The binder covered an arginine-rich surface of a DUF1653 domain-containing protein from Sphingomonadales, where basic side chains from helices and strands lie beside loops bearing proline, glycine, tyrosine and serine. The starting design was an 87-residue minibinder that met this surface with three helices and mostly acidic side chains.

Target sequence: MPLGTLHTVRGIIERRPGYRFFIAVHEGGEWELEPSRRLTRYLDYPVTIEGVRTGFNRLEVVRIKRDGEEWPPQQSWTRWFNRWRKKQLP

Starting binder sequence: SLSEAEVDAMYDKLDDLVAEKAKKSDKGGKSETEQDVEGAENEMDAIEELIKKTKSPDSIAILEKEYKEAEKDLAEAEAKLAKEKAA

In silico complex, binder last:
């Protein structure tokens, strides 16, 4: 699947049964997030994510930070793209 | 203790290993729940591999916690799959 649109979303990430993660948007609504162990470090606290749309109501997180903190320098579009490329079927 | 940057670097390595294992596991014809089980297995395998390559006790402690959570996640996915196959 080609890359979808990029979204900046602010909210609180919730974990749900079945290793599923959602971000409850501050303004209302929610997105399901592609699961990642990294997300477990960001639960239940206001965050900002930069995500690529991967389905109807799904985002894959490219960058994530807790509100009030700077973007982590190790999280970048290039690293995300390299991981995405490794997961693609040629 | 680990800085935020060191924690992020550890998760970058883990994400890389997960992506590597997902590539090797790609098989057509699987249901969504079968893919969820395989995904959970790939994550557990990646965590185990990263623990073996990690010397920092603080990093190992974080990874061991993640392993325990991944075991719970796998068990949940397997239970869901078993329920679907029994239906």
């Amino acid at each position: 699947m080609p890359l979808g649109t990029l979204h900046t979303v602010r909210g609180i990430i919730e974990r749900r049964p079945g290793y599923r993660f959602f971000i409850a948007v501050h303004e209302g609504g929610e997105w399901e997030l592609e699961p990642s162990r990294r997300l477990t470090r960001y639960l239940d606290y206001p965050v900002t994510i930069e995500g690529v749309r991967t389905g109807f109501n799904r985002l894959e997180v490219v960058r994530i930070k807790r509100d009030g903190e700077e973007w982590p320098p190790q999280q970048s579009w290039t690293r995300w793209f390299n991981r995405w490329r490794k997961k693609q079927l040629p | 203790s680990l800085s935020e940057a060191e924690v992020d670097a550890m998760y970058d390595k883990l994400d890389d290993l997960v992506a590597e294992k997902a590539k090797k596991s790609d098989k057509g014809g699987k249901s969504e729940t079968e893919q969820d089980v395989e995904g959970a297995e790939n994550e557990m395998d990646a965590i185990e591999e990263l623990i073996k390559k990690t010397k920092s006790p603080d990093s190992i402690a974080i990874l061991e916690k993640e392993y325990k959570e991944a075991e719970k996640d796998l068990a949940e996915a397997e239970a869901k799959l078993a329920k679907e196959k029994a239906a």

All structures and binding effects described here were computed, and confirming them would take experiments. Each design introduced substitutions into the parent sequence, meaning the best binder found up to that point, and was compared with it.

## Design 1: position 11

Taken on its own, p.Tyr11Phe appeared binding-neutral in the prediction. In the binder's first helix, Tyr11 had rested against target Arg37, Arg38 and Arg41, whereas phenylalanine met Arg37 and Thr40 in a shifted pose. The hydroxyl therefore seemed dispensable, but the parent sequence stayed as it was.

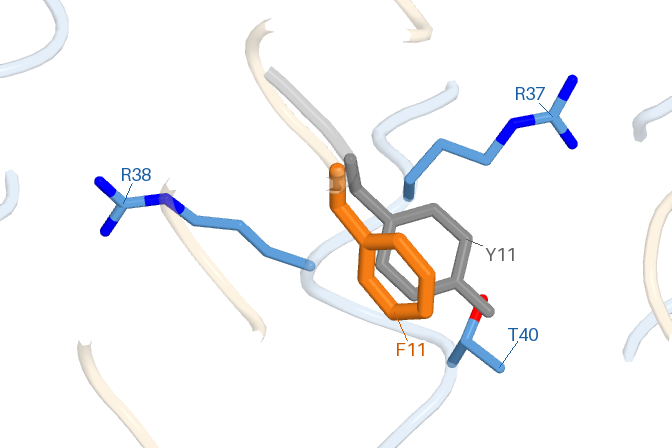
Close-up of p.Tyr11Phe with the old binder overlaid on the new pose, showing the old side chain in gray, the new in orange, and target Arg37, Arg38 and Thr40 in blue. Dashes in these pictures mark polar contacts in a single prediction; the text goes by what most predictions agree on, which may be fewer bonds.

## Design 2: positions 14 and 78

Our model suggested that p.Leu14Val/p.Glu78Lys enhanced recognition of the target. Valine kept leucine's contact with target Arg37, while position 78, in the third helix, had no steady target contact before or after. The pose shifted, giving binder Asp8 a salt bridge to target Arg41 and costing binder Asp15 its bridge to target Arg38. Design 1 had made the same exchange without benefit, so the contacts left the gain unexplained. Neither substitution could be credited alone, and both were carried forward.

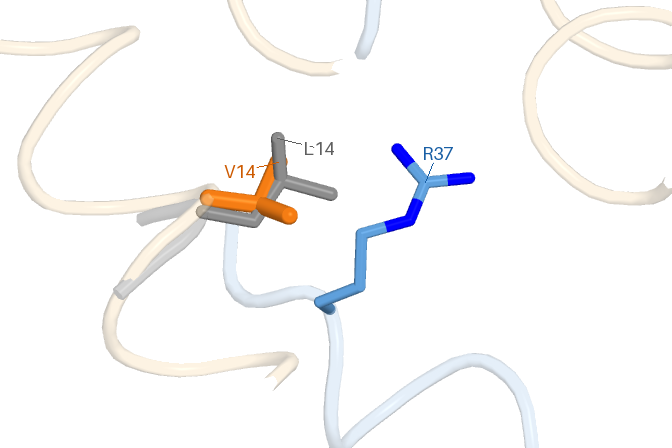
The p.Leu14Val site beside target Arg37, with the old binder overlaid on the new pose.

## Design 3: positions 11 and 76

The pair p.Tyr11Asn/p.Glu76His probably impaired binding, as modelled, and was dropped. Asn11 still touched target Arg37 and added a hydrogen bond to its backbone, while His76 lay against target Pro17 as glutamate had. Losing the aromatic ring may have mattered, but so may losing a negative charge.

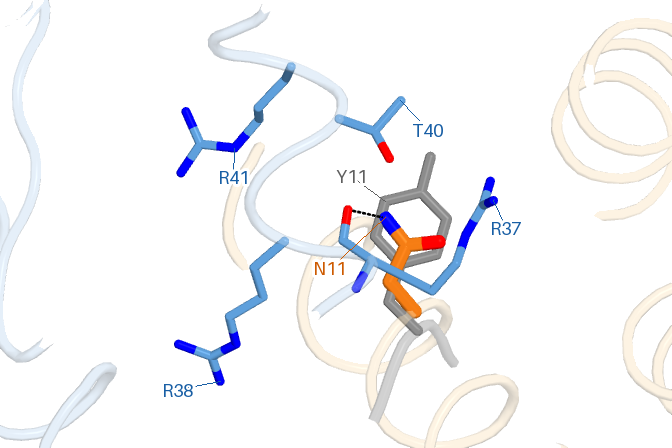
The p.Tyr11Asn site with target Arg37, Arg38, Thr40 and Arg41.

## Design 4: position 15

By itself, p.Asp15His appeared to strongly disfavor predicted binding. In the parent sequence, Asp15 of the first helix hydrogen-bonded to target Tyr19, Ser36 and the backbone of Arg37. With histidine, the binder could not be placed reliably, perhaps because a ring could not reproduce the bonds of a compact carboxylate. Aspartate was retained.

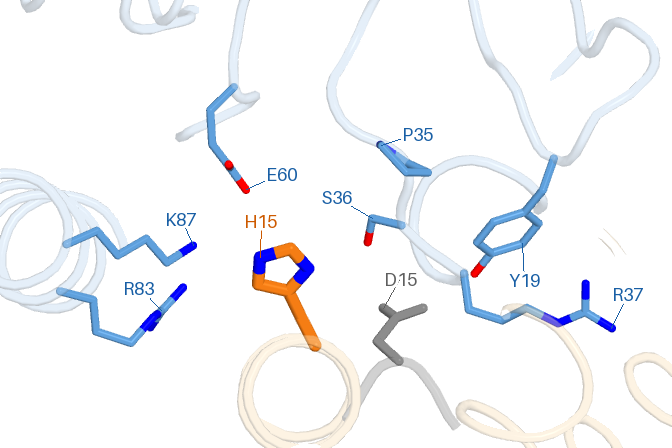
The p.Asp15His site among target residues including Tyr19, Pro35, Ser36 and Arg37.

## Design 5: position 14

Our model suggested that p.Val14Pro severely hindered recognition. Val14 had leaned on target Arg37, and the proline variant yielded no dependable complex. Proline lacks the amide hydrogen that helical bonding needs, so it plausibly distorted the first helix, which carried much of the interface. Valine stayed.

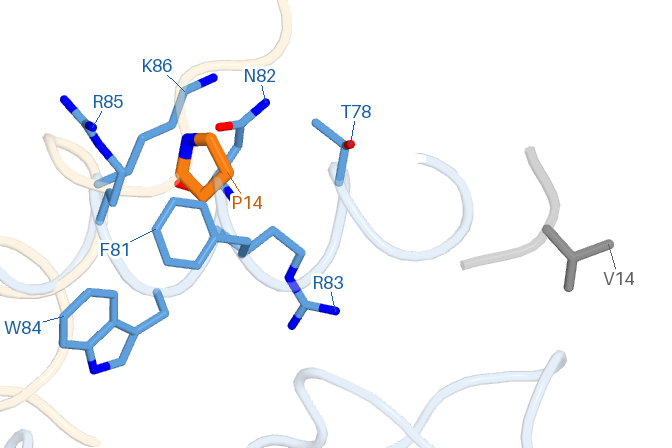
The p.Val14Pro variant overlaid on the earlier pose, with target residues including Phe81, Arg83 and Trp84.

## Design 6: position 8

According to the prediction, p.Asp8Gln probably impaired binding greatly. Binder Asp8 had formed salt bridges with target Arg38 and Arg41, and with glutamine the binding mode became uncertain. A neutral amide cannot form such bridges, although its extra length could also have contributed. The substitution was discarded.

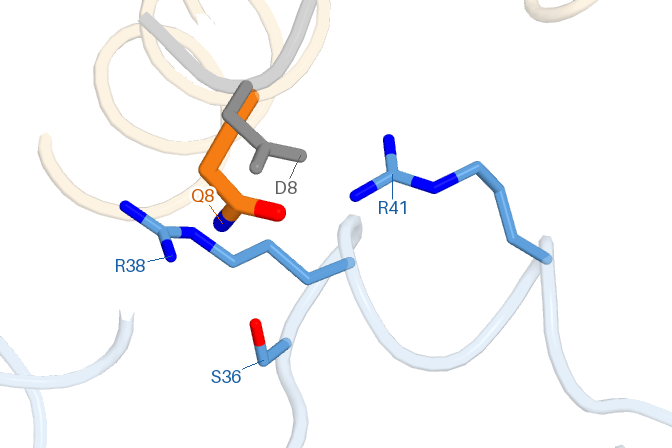
The p.Asp8Gln variant overlaid on the earlier pose, with target Ser36, Arg38 and Arg41.

## Design 7: positions 14 and 15

Taken together, p.Val14Glu/p.Asp15Ile appeared to disfavor computed binding heavily, and neither was kept. No reliable pose emerged. Isoleucine could not supply aspartate's side-chain hydrogen bonds to target Tyr19, Ser36 and Arg37, a likely cost, but the effect of replacing valine beside target Arg37 could not be separated from it.

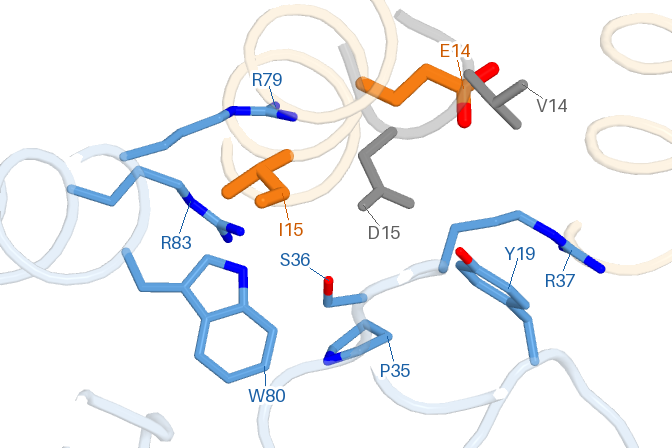
The p.Val14Glu/p.Asp15Ile variant overlaid on the earlier pose, with target residues including Tyr19, Ser36 and Arg37.

## Design 8: position 15

Our model suggested that p.Asp15Gln sharply hindered recognition, leaving the binder without a trustworthy placement. Glutamine can form hydrogen bonds, so polarity alone seemed insufficient beside target Tyr19, Ser36 and Arg37. Aspartate's charge, its shorter reach or both may have been needed, and it remained in the parent sequence.

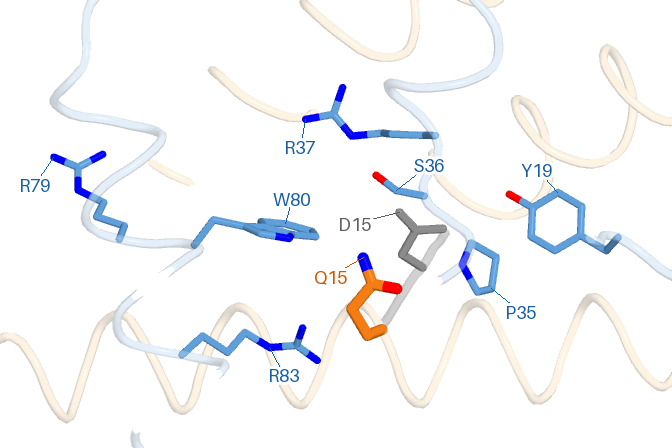
The p.Asp15Gln site among target residues including Tyr19, Ser36, Arg37 and Arg83.

## Design 9: position 18

In the modelled complex, p.Val18Trp probably improved binding. Val18, in the first helix, had touched target Tyr19, and tryptophan reached both Tyr19 and Pro35. A broad indole suits tyrosine and proline rings, which may explain the gain. The pose also moved, bringing binder Asp12 against target Arg83 while binder Glu4 lost its hold on target Arg41. Trp18 joined the parent sequence.

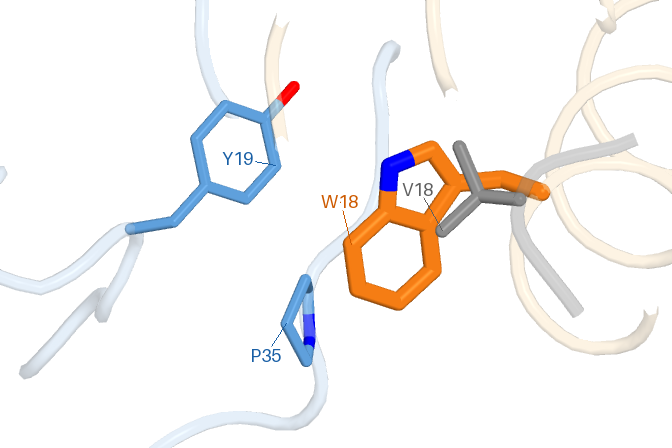
The p.Val18Trp site with target Tyr19 and Pro35.

## Design 10: position 66

Taken on its own, p.Glu66Gly appeared to favor predicted binding, and it was carried forward. Glu66, in the third helix, had formed salt bridges with target Arg37 and Arg41, whereas glycine only grazed Arg37, so the local contacts did not explain the gain. Removing the side chain may have let the binder settle differently: in the shifted pose, its Glu4 regained the bridge to target Arg41 and its Asp8 again lay against target Arg38, though other contacts were lost.

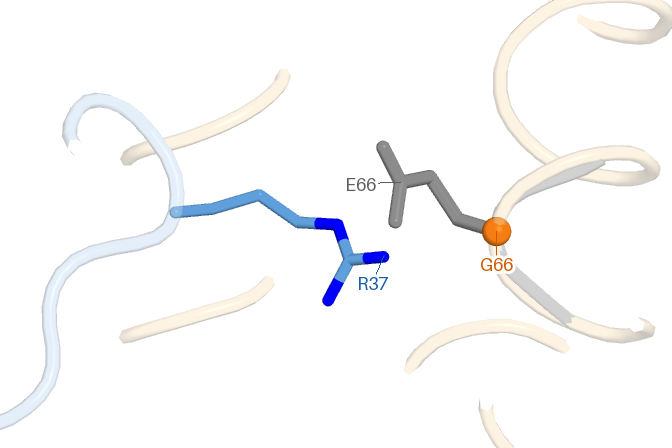
The p.Glu66Gly site beside target Arg37, with the old binder overlaid on the new pose.

## Design 11: position 43

Our model suggested that p.Glu43Gln greatly hindered recognition. From the second helix, Glu43 had paired with target Arg15 and Arg37 while resting on Tyr19. Glutamine preserved the tyrosine contact but lost the salt bridges. Because the two side chains are nearly the same shape, this pointed to charge as the important property, and glutamate was retained.

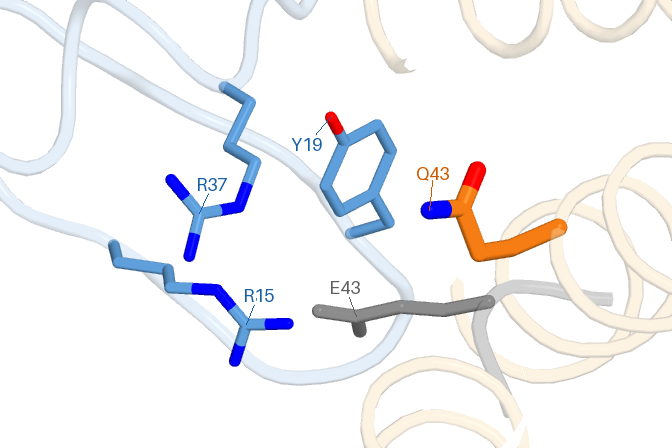
The p.Glu43Gln site with target Arg15, Tyr19 and Arg37.

## Design 12: position 70

As computed, p.Ala70Lys probably impaired binding severely, and it was not kept. Ala70, in the third helix, had only brushed target Arg15. Lysine gained a hydrogen bond to target Tyr19 but brought a positive charge close to Arg15 and Arg37, where repulsion likely outweighed that bond. Binder Asp15 also lost its own hydrogen bond to the same tyrosine.

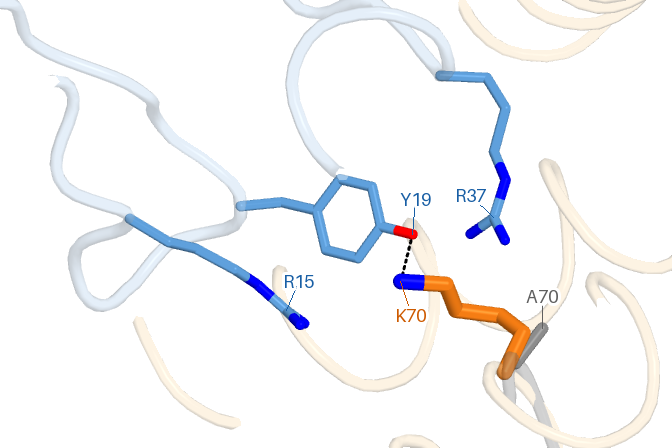
The p.Ala70Lys site with target Arg15, Tyr19 and Arg37, the old binder overlaid on the new pose.

## Design 13: position 77

In isolation, p.Ala77Leu appeared binding-neutral in the model. Leucine turned alanine's glancing contact with target Pro17 into packing, but binder Asp36 and Glu76 both lost contact with that proline. The new contact may simply have replaced the old ones, and the parent sequence was unchanged.

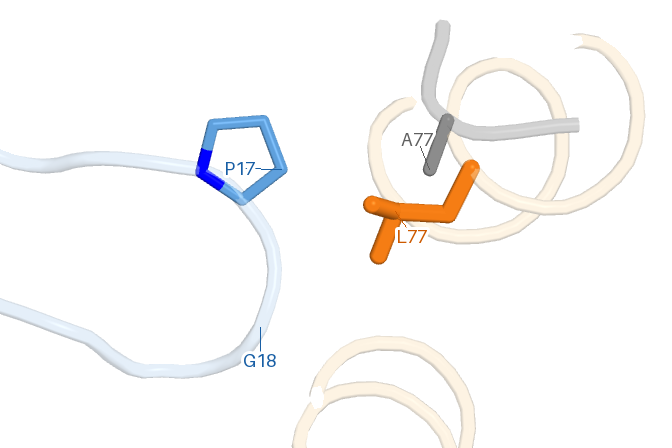
The p.Ala77Leu site with target Pro17 and Gly18.

## Design 14: position 73

Our model suggested that p.Asp73Phe strongly hindered recognition. Asp73, in the third helix, had formed a salt bridge with target Arg15 and touched Pro17. Phenylalanine instead lay against target Arg15 and Tyr19, and binder Asp8 lost its bridge to target Arg38. Aromatic packing apparently could not repay the lost charge pairing, so aspartate stayed.

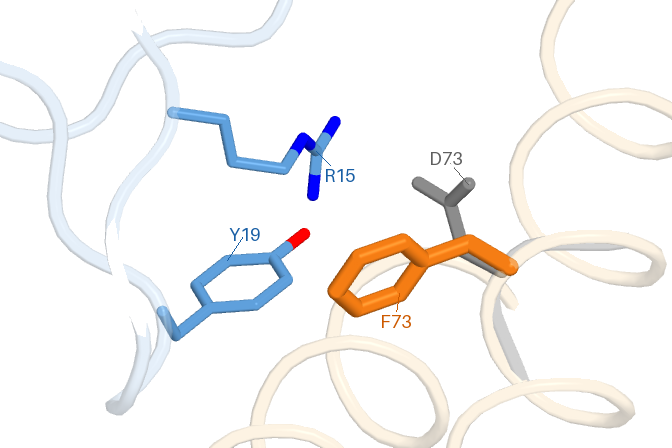
The p.Asp73Phe site with target Arg15 and Tyr19, the old binder overlaid on the new pose.

## Design 15: position 15

The substitution p.Asp15Glu probably impaired binding by a large predicted margin and was discarded. Glutamate kept the charge and the hydrogen bonds to target Tyr19 and the Arg37 backbone. However, the pose shifted, separating binder Tyr11, Val14 and Glu76 from target Arg38, Arg37 and Pro17, respectively. One extra methylene seemed enough to push the surrounding interface out of register.

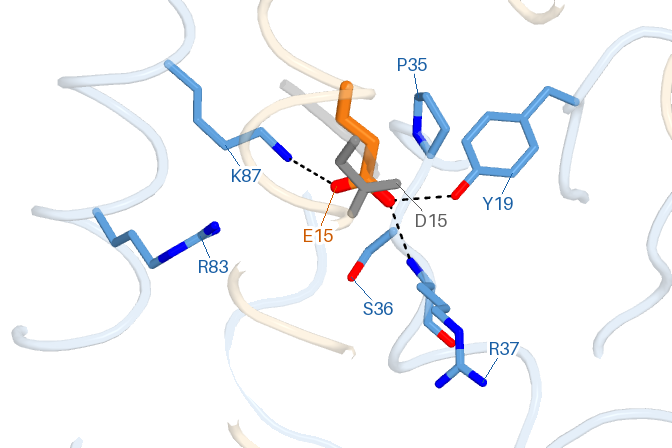
The p.Asp15Glu site among target residues including Tyr19, Pro35, Ser36 and Arg37.

## Design 16: position 4

Taken alone, p.Glu4Phe appeared to disfavor modelled binding. Glu4 had formed a salt bridge with target Arg41, while phenylalanine lay against target Pro72 and Pro73 in an altered pose. Binder Asp8 also lost its bridge to Arg41, and new contacts elsewhere apparently did not compensate. Glutamate was retained.

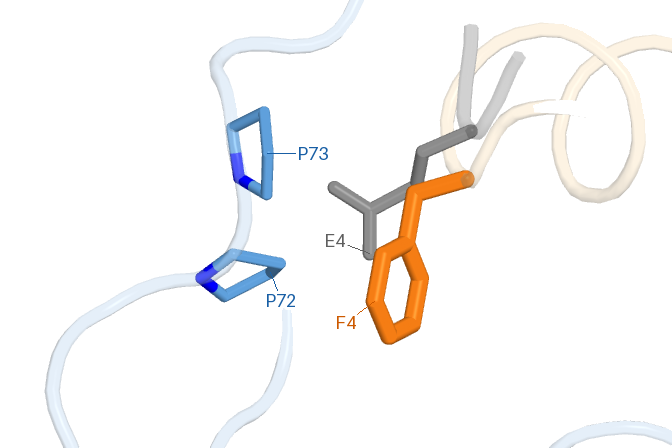
The p.Glu4Phe site with target Pro72 and Pro73, the old binder overlaid on the new pose.

## Design 17: positions 4 and 8

Our model suggested that p.Glu4Tyr/p.Asp8Gln severely hindered recognition, and no convincing complex emerged. The pair removed carboxylates that had engaged target Arg38 and Arg41. Since p.Asp8Gln alone had done similar harm in an earlier parent sequence, it may have sufficed here, leaving tyrosine's effect unknown. Neither was kept.

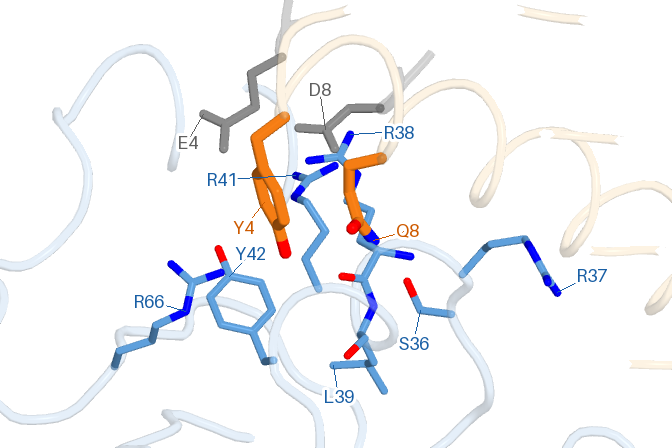
The p.Glu4Tyr/p.Asp8Gln variant overlaid on the earlier pose, with target residues including Arg38, Arg41 and Arg66.

## Design 18: position 15

Judging by the prediction, p.Asp15Ser probably impaired binding greatly, and it was dropped. The binder's position on the target became uncertain. Serine is small and polar, but presumably lacked the reach and charge with which aspartate held target Tyr19 and the Arg37 backbone.

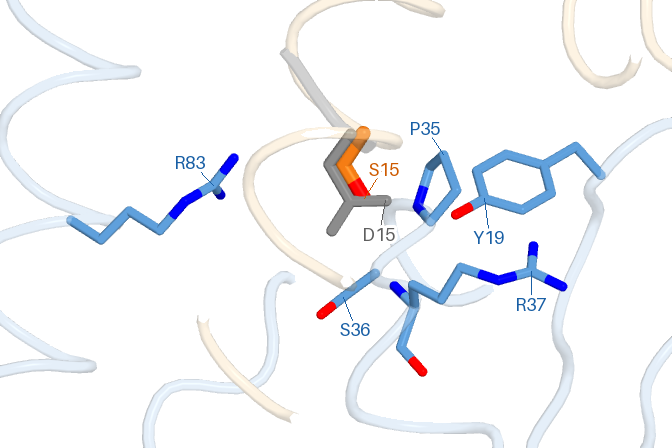
The p.Asp15Ser variant overlaid on the earlier pose, with target Tyr19, Pro35, Ser36, Arg37 and Arg83.

## The resulting binder and the target's preferences

Design 10 was the best overall, carrying p.Leu14Val/p.Val18Trp/p.Glu66Gly/p.Glu78Lys. It was predicted to bind far better than the starting design, with a confidently modelled interface.

Final binder sequence: SLSEAEVDAMYDKVDDLWAEKAKKSDKGGKSETEQDVEGAENEMDAIEELIKKTKSPDSIAILEKGYKEAEKDLAEAKAKLAKEKAA

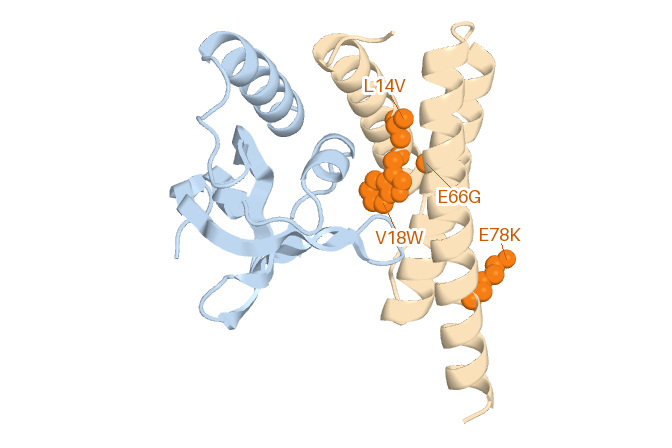
The whole final complex, with the target in pale blue, the binder in pale orange and side chains that differ from the start as orange spheres.

The predictions favored an acidic face matched to the target's arginines. Binder Glu4 paired with target Arg41, Asp8 with Arg38 and Arg41, Glu43 with Arg15 and Arg37, and Asp73 with Arg15, and every neutral replacement tried at these positions fared worse. Binder Asp12 and Asp16 also bridged to target Arg83, and binder Glu32 and Asp36 to target Arg20, although these were never varied. Binder position 15 appeared to need aspartate specifically, since even glutamate could not replace it beside target Tyr19 and the Arg37 backbone.

Among those charges, the predictions favored tryptophan at binder position 18, against target Tyr19 and Pro35. Beside target Arg37, they accepted tyrosine or phenylalanine at position 11 and an aliphatic residue at 14, and preferred glycine to glutamate at 66, so not every salt bridge was worth keeping. Extra bulk at 77 brought no predicted benefit. They argued against proline within the first helix, a positive charge at position 70, and trading a paired carboxylate for aromatic packing.